# Changes to an antibody Fv against a bacterial molybdopterin oxidoreductase

The target, a bacterial molybdopterin oxidoreductase or one domain of it: MEKEMICIVCPVGCHISVNTETYEVKGNSCPRGEVYGKEELTAPKRVVTSTVKIKNALDKRCPVKTEKSIPKELNFKLMDELKNIELIAPVKRGDIVIKNVFNTGVDVVVTKDM

The starting Fv, numbered sequentially along each chain: VH: QVQLVQSGAEVKKPGSSVKVSCKASGGTHSLYQISWVRQAPGQGLEWMGWISHSTGMTNYAQKFQGRVIITADESSNTAYMELNSLKSEDTAVYYCAKKNQYVLPVLGYDPPTDENIWGQGTMVTVSS VL: DIVLTQTPLSLPVSLGDQASISCRSSQSLVDKYGNNELHWYLQKPGQSPKLLIYKASNRASGVPDRFSGSGSGTDFTLKISRVEAEDLGVYFCSQDVDYKTITFGAGTKLELK

Folding the sequences together gives this model.
């Protein structure tokens, strides 16, 4: 069985197909497309961007992101945790909100001075 | 104030298994890890592994990989450590320890710190 | 694994003495943010370990100011300016710099002469 997807690791945006049993990748224009196709089927990862509440700032929401990608299945769990967080200004871009979130080795950081 | 309360002492025969519980009570709910650390009589501390309480994701020390299973029940704020194929050298006090994962101050929680809260310990004796 | 070597393993003192305990790491404990992820615990007889110092030099809540931590990279020191009876027990250093594992030093027993 083959699964088709668009490779997002380079600007070309190749249409690739991945065999769901062997993980063989076809249609990639570069070696990184092969890695992407295998990871998307076995261990998809995403950078999560969102906002959290913030007190004592002009805006009420503070933008945050995961510093690196985390397993895709953790996206909704992280969004649920983030909606219950309220920071207290001042904060600086790069400040750690959550360290080693979900034991992923990845931190959640502020993306804007506030 | 957060407390970790562990299950009671156990006496086990070699080859059996033990499952120790660790309940977090009296505190706020936050993103945290639970580590399991053991201490044989007269010996130092030995880290066994940890779990992300909210997701169940674990890391184990190499020495215990394959013998230890750490789990968590988020709804009851309880973590568990199961050690299989017990031997006499597994006789030890087993501790759980909690670490909050927030760094910046968040409203409505205790200040984000690296403070560790430890359970009271569970003596596990393995003898024939 | 990162190995932590504590010296001395036993430290006999009189009350009122200054005490100094060393922890040396096989690898740098500086994380990607520049923090030293080295922590000190005290385990009193019959009790669970309790955190004294986190990130090399920060006293945990409720820890008296006679305790101080210093050092960076691979070499760290815990000092007690005037030892009191309640300070007796075993001191452990620990590290968690790589987000994956924790290791402990072997411990230093602070005991009366």
């Amino acid at each position: 069985m083959e699964k088709e997807m668009i490779c997002i690791v380079c600007p070309v945006g190749c249409h690739i197909s991945v065999n769901t049993e062997t993980y063989e990748v076809k249609g990639n224009s570069c070696p990184r497309g092969e890695v992407y196709g295998k990871e998307e089927l076995t261990a998809p990862k995403r950078v999560v961007t969102s906002t959290v509440k913030i007190k004592n700032a002009l805006d009420k929401r503070c933008p945050v992101k995961t510093e690196k990608s985390i397993p895709k299945e953790l996206n909704f769990k992280l969004m649920d945790e983030l909606k219950n967080i309220e920071l207290i200004a001042p904060v600086k871009r790069g400040d750690i909100v959550i360290k080693n979130v979900f034991n992923t080795g990845v931190d959640v950081v502020v993306t804007k001075d506030m | 104030q957060v407390q970790l309360v562990q299950s009671g002492a156990e006496v086990k025969k070699p080859g059996s298994s033990v499952k120790v519980s660790c309940k977090a009570s009296g505190g706020t709910h936050s993103l945290y890890q639970i580590s399991w650390v053991r201490q044989a009589p007269g010996q130092g501390l030995e880290w066994m592994g940890w779990i992300s309480h909210s997701t169940g994701m674990t890391n184990y020390a190499q020495k215990f990989q394959g013998r230890v299973i750490i789990t968590a029940d988020e709804s009851s704020n309880t973590a568990y450590m199961e050690l299989n194929s017990l031997k006499s050298e597994d006789t030890a006090v087993y501790y759980c320890a909690k670490k909050n994962q927030y760094v910046l101050p968040v409203l409505g929680y205790d200040p984000p710190t690296d403070e560790n809260i430890w359970g009271q310990g569970t003596m596990v004796t393995v003898s024939s | 694994d990162i190995v932590l070597t504590q010296t001395p393993l036993s430290l006999p003192v009189s009350l009122g003495d200054q005490a100094s305990i060393s922890c040396r790491s096989s690898q740098s404990l500086v994380d990607k943010y520049g923090n030293n992820e080295l922590h000190w615990y005290l385990q009193k007889p019959g009790q669970s370990p309790k955190l004294l110092i986190y990130k090399a030099s920060n006293r945990a809540s409720g820890v008296p100011d006679r305790f101080s931590g210093s050092g960076s990279g691979t070499d760290f020191t815990l000092k007690i300016s005037r030892v009191e009876a309640e300070d007796l027990g075993v001191y452990f250093c620990s590290q968690d710099v790589d987000y994956k594992t924790i290791t402990f030093g072997a411990g230093t027993k602070l005991e009366l002469k």

All structures and binding outcomes here are predicted, not measured.

1. Heavy Ser52Thr/Met57Lys is made on the starting Fv, our first baseline. Ser52 lies against target Phe102 and Asn103, and the Met57 backbone hydrogen-bonds to that asparagine. This form is predicted to grip the target far less tightly. Thr52 keeps only the phenylalanine contact and Lys57 loses the bond, suggesting that branching, added charge or both spoil a close fit.

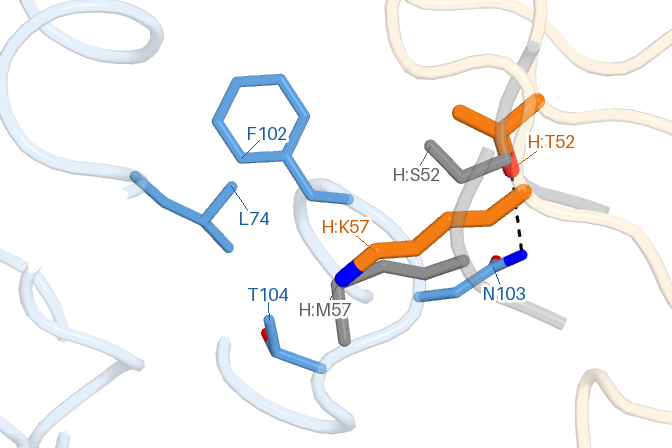
Heavy Ser52Thr/Met57Lys near target Phe102 and Asn103, with old side chains gray, new ones orange and target residues blue. Only one of the repeated predictions is pictured each time, with dashes for its possible hydrogen bonds; only those that persist from model to model count as bonds in the text.

2. Heavy Pro105Met/light Tyr99Met replaces a proline that grazes target Glu86 through Ile88, and a tyrosine that covers target Lys99, Asn100, Gly105 and Asp107, hydrogen-bonding to Asn100 and Asp107. Adding these changes should make binding much weaker. No reliable complex emerges. Methionine supplies neither proline's rigidity nor tyrosine's ring and hydroxyl, and either loss could matter.

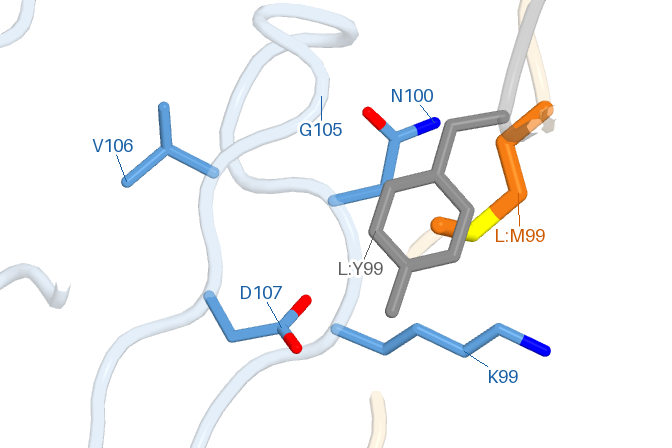
Light Tyr99Met with target Lys99, Asn100 and Asp107.

3. In heavy Ile51His/Tyr102Gly, the original isoleucine only brushes target Asn103, while the tyrosine rests on target Ile85 and Ile98. The computed outcome against the baseline is a large loss. The binder's placement becomes uncertain, plausibly because glycine uncovers those isoleucines and loosens CDR-H3, though the histidine may contribute.

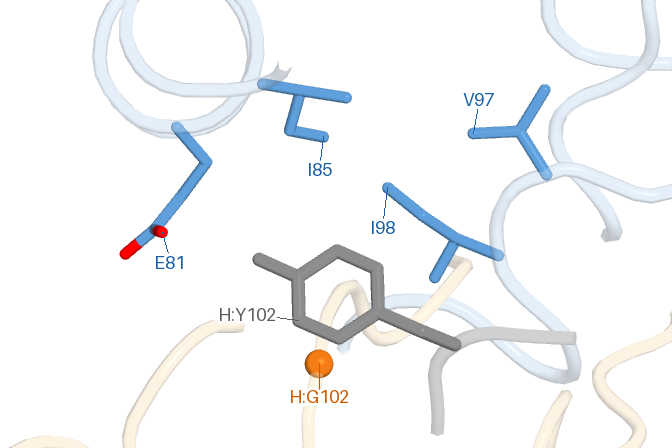
Heavy Tyr102Gly, laid onto the baseline pose, with target Ile85 and Ile98.

4. Heavy Leu31Val/Ser52Arg alters two neighbours of target Phe102. Leu31 also meets target Glu81 and Ile98, and Ser52 meets target Asn103. Bearing both changes, the Fv is expected to bind far less strongly. It finds no dependable docking: valine may fall short, or arginine may crowd the site.

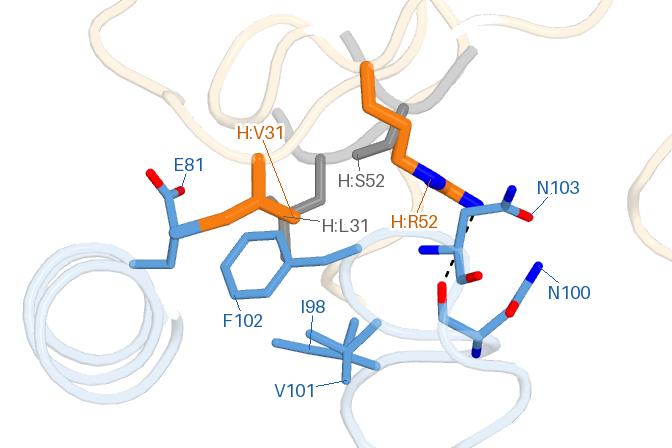
Heavy Leu31Val/Ser52Arg with target Glu81, Ile98, Phe102 and Asn103.

5. Heavy Gln101Phe/Leu107Pro changes residues that pair, backbone to backbone, with target Lys99 and Glu86 respectively. The glutamine side chain also bonds to the main chain of target Lys99 and Asn100. Modelling suggests much poorer binding. The arrangement is unresolved, but phenylalanine lacks the side-chain amide and proline the backbone NH, so both could cost hydrogen bonds.

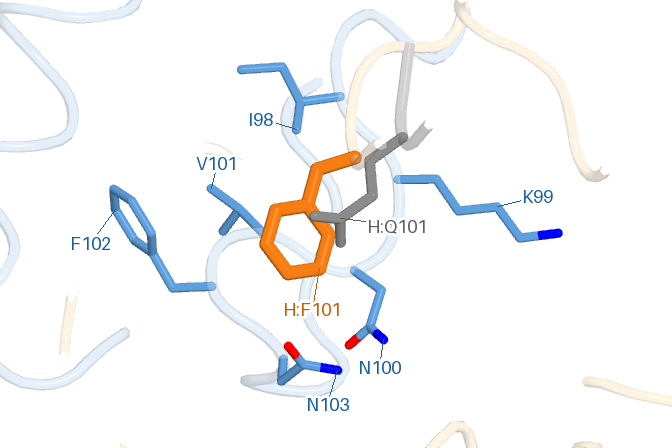
Heavy Gln101Phe with target Lys99 and Asn100.

6. Heavy Tyr109Phe/light Tyr99Ser changes a heavy-chain tyrosine with no consistent target contact and the light-chain one bonded to target Asn100 and Asp107. In silico, affinity declines steeply from the baseline. No clear binding mode remains, and I suspect the loss of the light-chain ring, although it is not tested alone.

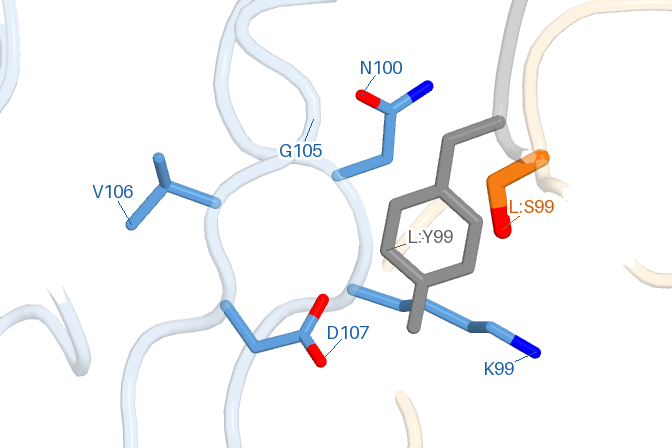
Light Tyr99Ser with target Asn100, Gly105 and Asp107.

7. Heavy Gln101Ser/light Tyr99Phe shortens the glutamine that reaches the target backbone and removes the hydroxyl facing target Asp107. This mutant is predicted to hold the target far less tightly. It cannot be placed reliably despite keeping the ring, which suggests that one or both polar groups matter.

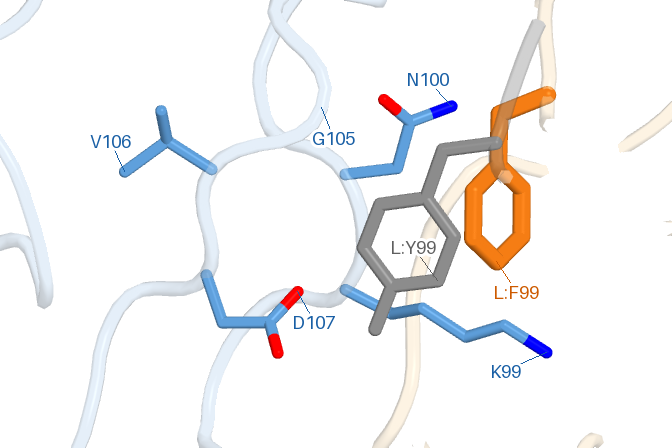
Light Tyr99Phe with target Lys99, Asn100 and Asp107.

8. Heavy Val103Tyr enlarges a residue that touches target Ile96 and Lys99 and pairs with the backbone of target Val97. The change should make binding weaker. Tyrosine keeps those contacts, but neighbouring heavy Leu104 loses its backbone bond to target Ile96, and heavy Thr55 leaves target Lys77. The bulk probably nudges the binder out of position.

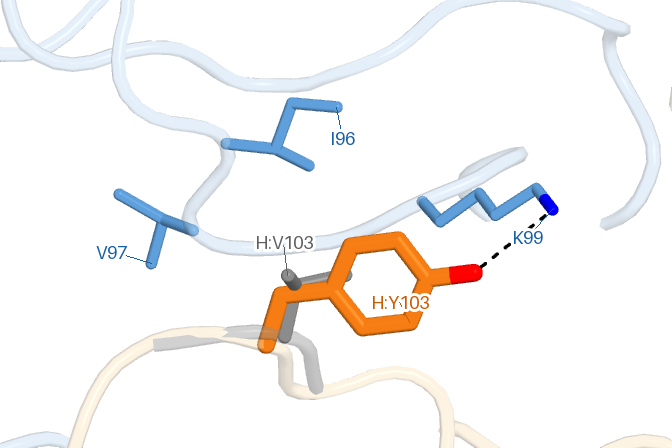
Heavy Val103Tyr with target Ile96, Val97 and Lys99.

9. Heavy Leu104Met/light Tyr99Asn replaces the leucine nestled among target Leu87, Asp95, Ile96 and Val97, along with the tyrosine at target Asp107. Relative to the baseline, the predicted result is a large loss. No trustworthy complex forms. Flexible methionine may fill this largely hydrophobic patch poorly, or the missing tyrosine may be enough.

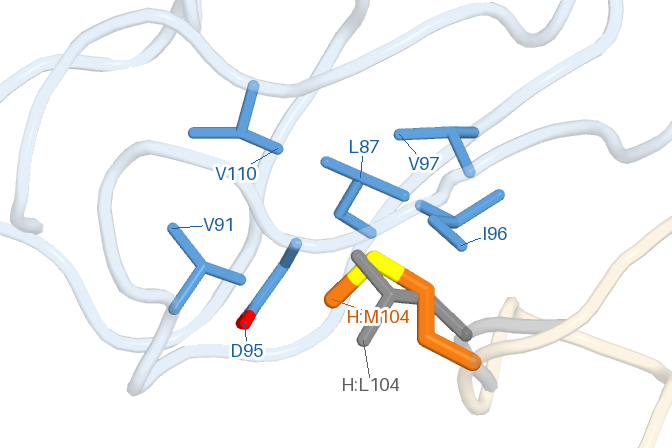
Heavy Leu104Met with target Leu87, Ile96 and Val97.

10. Heavy Ile51Thr puts a smaller, polar residue where isoleucine scarcely reaches target Asn103. With this change, the Fv is predicted to bind more strongly, and it becomes the baseline. Threonine makes just as little contact, so the interface contacts do not explain the gain.

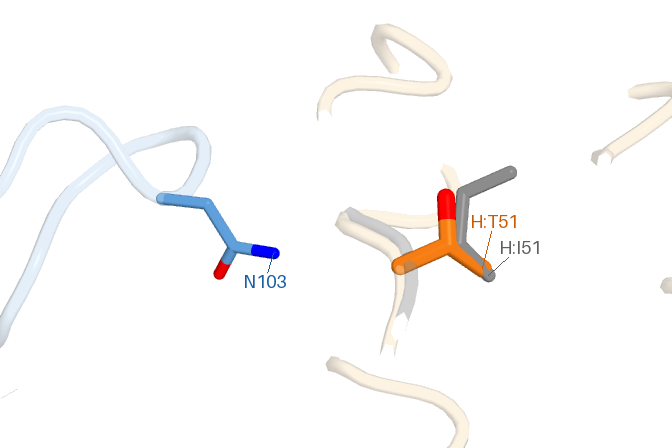
Heavy Ile51Thr with target Asn103.

11. Heavy Gln33Asn/Val103Tyr shortens a glutamine bonded to target Asn103 and enlarges the valine along target Ile96 and Val97. The calculation suggests poorer binding. Asn33 loses the bond, although heavy Trp50 and Asn59 now bond to target Asn103, and Tyr103 adds contact with target Lys99. Since the tyrosine was unfavourable alone, the shorter amide need not be responsible.

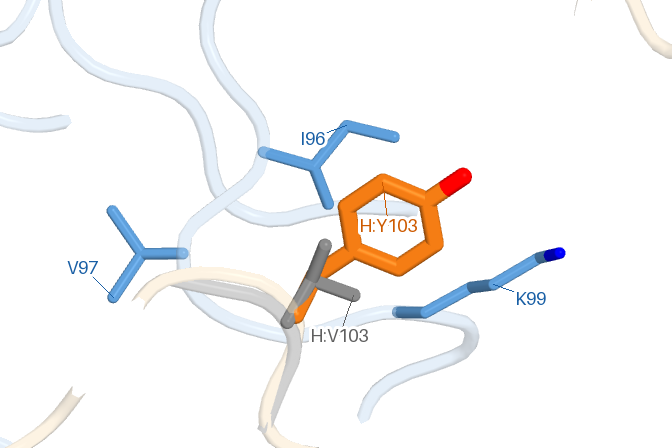
Heavy Val103Tyr beside target Ile96, Val97 and Lys99.

12. Heavy Ser52Tyr/light Lys32Arg changes the serine against target Phe102 and Asn103 and the lysine salt-bridged to target Glu67 and Asp107. Computed affinity falls far below the baseline. The model offers no firm placement. Arginine preserves the charge, so crowding at heavy position 52 seems likelier, consistent with both earlier mutants there.

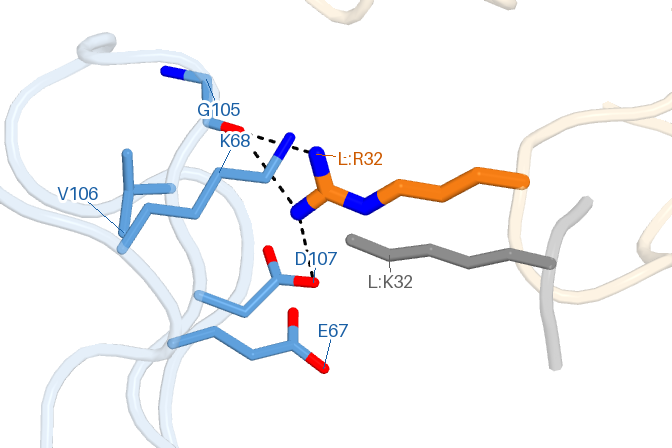
Light Lys32Arg with target Glu67 and Asp107.

13. Heavy Val106Ile/light Tyr33Arg replaces a valine skimming target Ile85 through Ile88, and a tyrosine that lies on target Ile96 and bonds to target Asp107. This form is predicted to grip more tightly, and both changes join heavy Ile51Thr in the baseline. Ile106 settles against target Ile85, while Arg33 keeps the Ile96 contact and salt-bridges to target Glu67 and Asp107. Fuller packing and better charge pairing could each contribute.

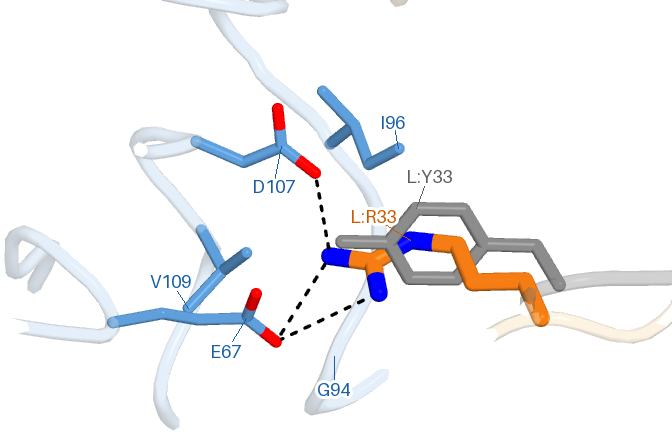
Light Tyr33Arg with target Glu67, Ile96 and Asp107.

14. Heavy Ser54Tyr replaces a serine whose backbone bonds to target Lys77. Adding the ring should weaken binding. Tyr54 leans on target Lys77 and Phe102, but that lysine loses both the bond and its contact with heavy Thr55. The new packing apparently fails to compensate, even with an added bond from heavy Tyr102 to target Glu81.

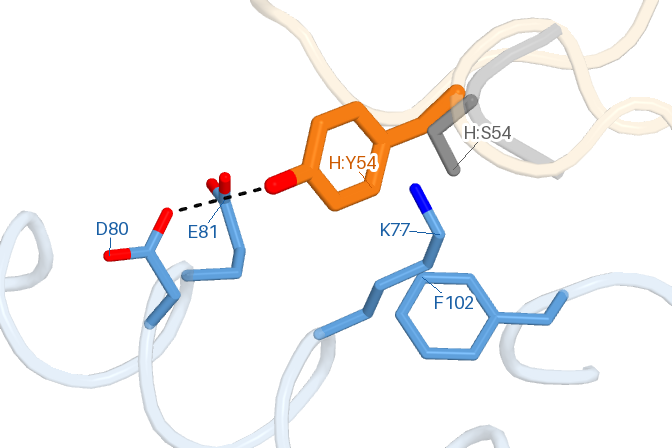
Heavy Ser54Tyr with target Lys77 and Phe102.

15. Heavy Gln101Phe/Leu107Arg revisits the residues paired with target Lys99 and Glu86. The modelled outcome is a large loss against the baseline. Both backbone pairings survive and Arg107 gains a salt bridge to Glu86. However, Phe101 trades the amide's bonds for packing against target Asn100 and Asn103, and heavy Gln33 and Met57 lose their bonds to the latter. Disruption of this polar network is the likely cost.

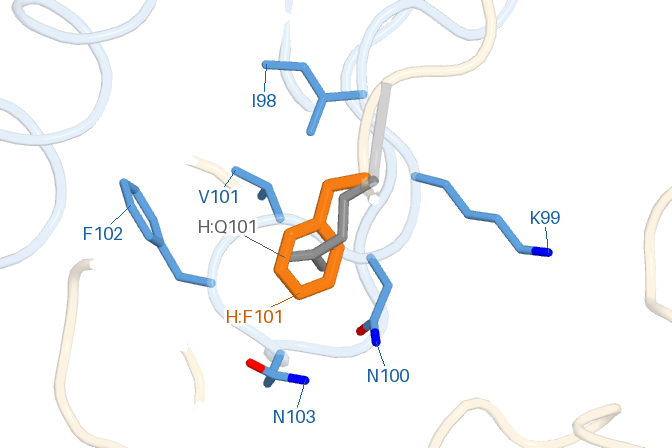
Heavy Gln101Phe with target Lys99, Asn100 and Asn103.

16. Heavy Ser54Gly/Leu107Pro changes residues whose backbones bond to target Lys77 and Glu86 respectively. Carrying both, the Fv is expected to bind much less strongly. Glycine keeps its bond and proline does not. Heavy Leu104 also loses its bond to target Ile96, and heavy Ile106 comes off target Ile85, which points to proline distorting CDR-H3.

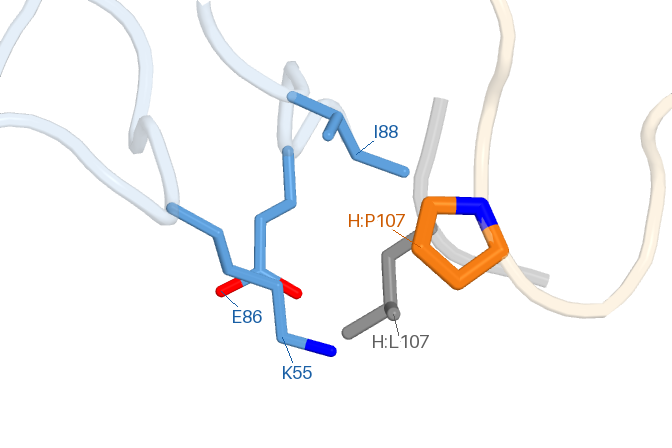
Heavy Leu107Pro with target Glu86 and Ile88.

17. Heavy Tyr102Arg/light Glu37Leu replaces the ring on target Ile85 and Ile98 and the glutamate salt-bridged to target Lys99. Prediction suggests far poorer binding. No convincing complex results, perhaps because a charge now faces hydrophobic surface, the lysine has lost its partner, or both.

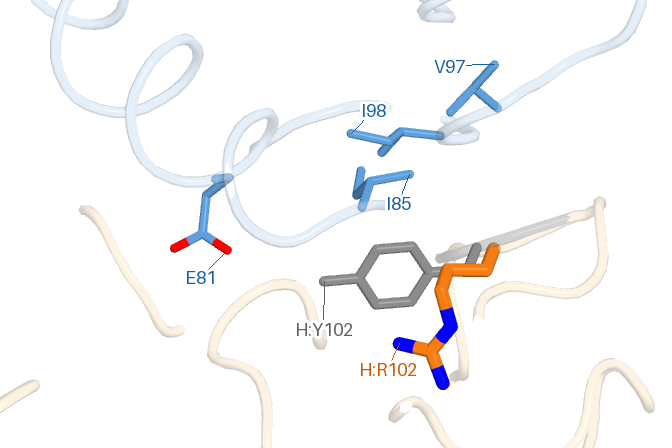
Heavy Tyr102Arg with target Glu81, Ile85 and Ile98.

The best design is mutant 13, carrying heavy Ile51Thr/Val106Ile and light Tyr33Arg. It is predicted to bind far better than the starting Fv, with a confidently modelled interface.

Its sequence: VH: QVQLVQSGAEVKKPGSSVKVSCKASGGTHSLYQISWVRQAPGQGLEWMGWTSHSTGMTNYAQKFQGRVIITADESSNTAYMELNSLKSEDTAVYYCAKKNQYVLPILGYDPPTDENIWGQGTMVTVSS VL: DIVLTQTPLSLPVSLGDQASISCRSSQSLVDKRGNNELHWYLQKPGQSPKLLIYKASNRASGVPDRFSGSGSGTDFTLKISRVEAEDLGVYFCSQDVDYKTITFGAGTKLELK

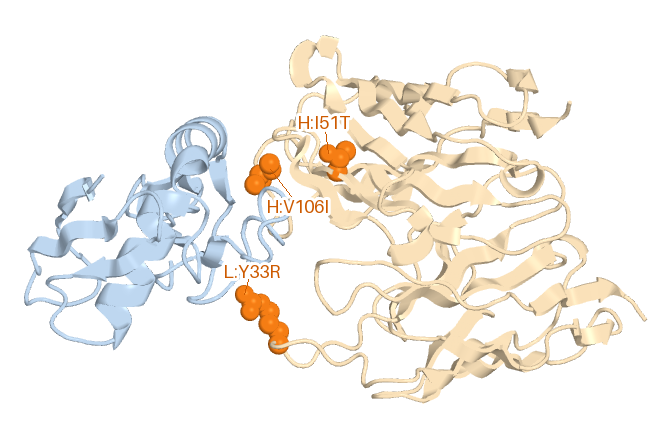
The final complex, with the target pale blue, the binder pale orange and side chains that differ from the start as orange spheres.

The predictions favour a CDR-H3 whose backbone pairs with target Glu86, Ile96, Val97 and Lys99. Its side chains should offer an amide at heavy 101, a ring at heavy 102, and aliphatic groups at heavy 103, 104, 106 and 107. Around target Lys77, Phe102 and Asn103, the favoured design keeps small serines at heavy 52 and 54, together with heavy Leu31, Gln33 and Met57. Threonine is preferred at heavy 51, for no evident reason.

On the light chain, the models favour positive residues at 32 and 33 facing target Glu67 and Asp107, glutamate at 37 facing target Lys99, and tyrosine at 99. They argue against tyrosine at heavy 54 or 103, each tested alone. Larger residues at heavy 52, proline at heavy 107, and replacement of heavy Gln101, heavy Tyr102 or light Tyr99 also look unfavourable, though that evidence comes only from paired changes.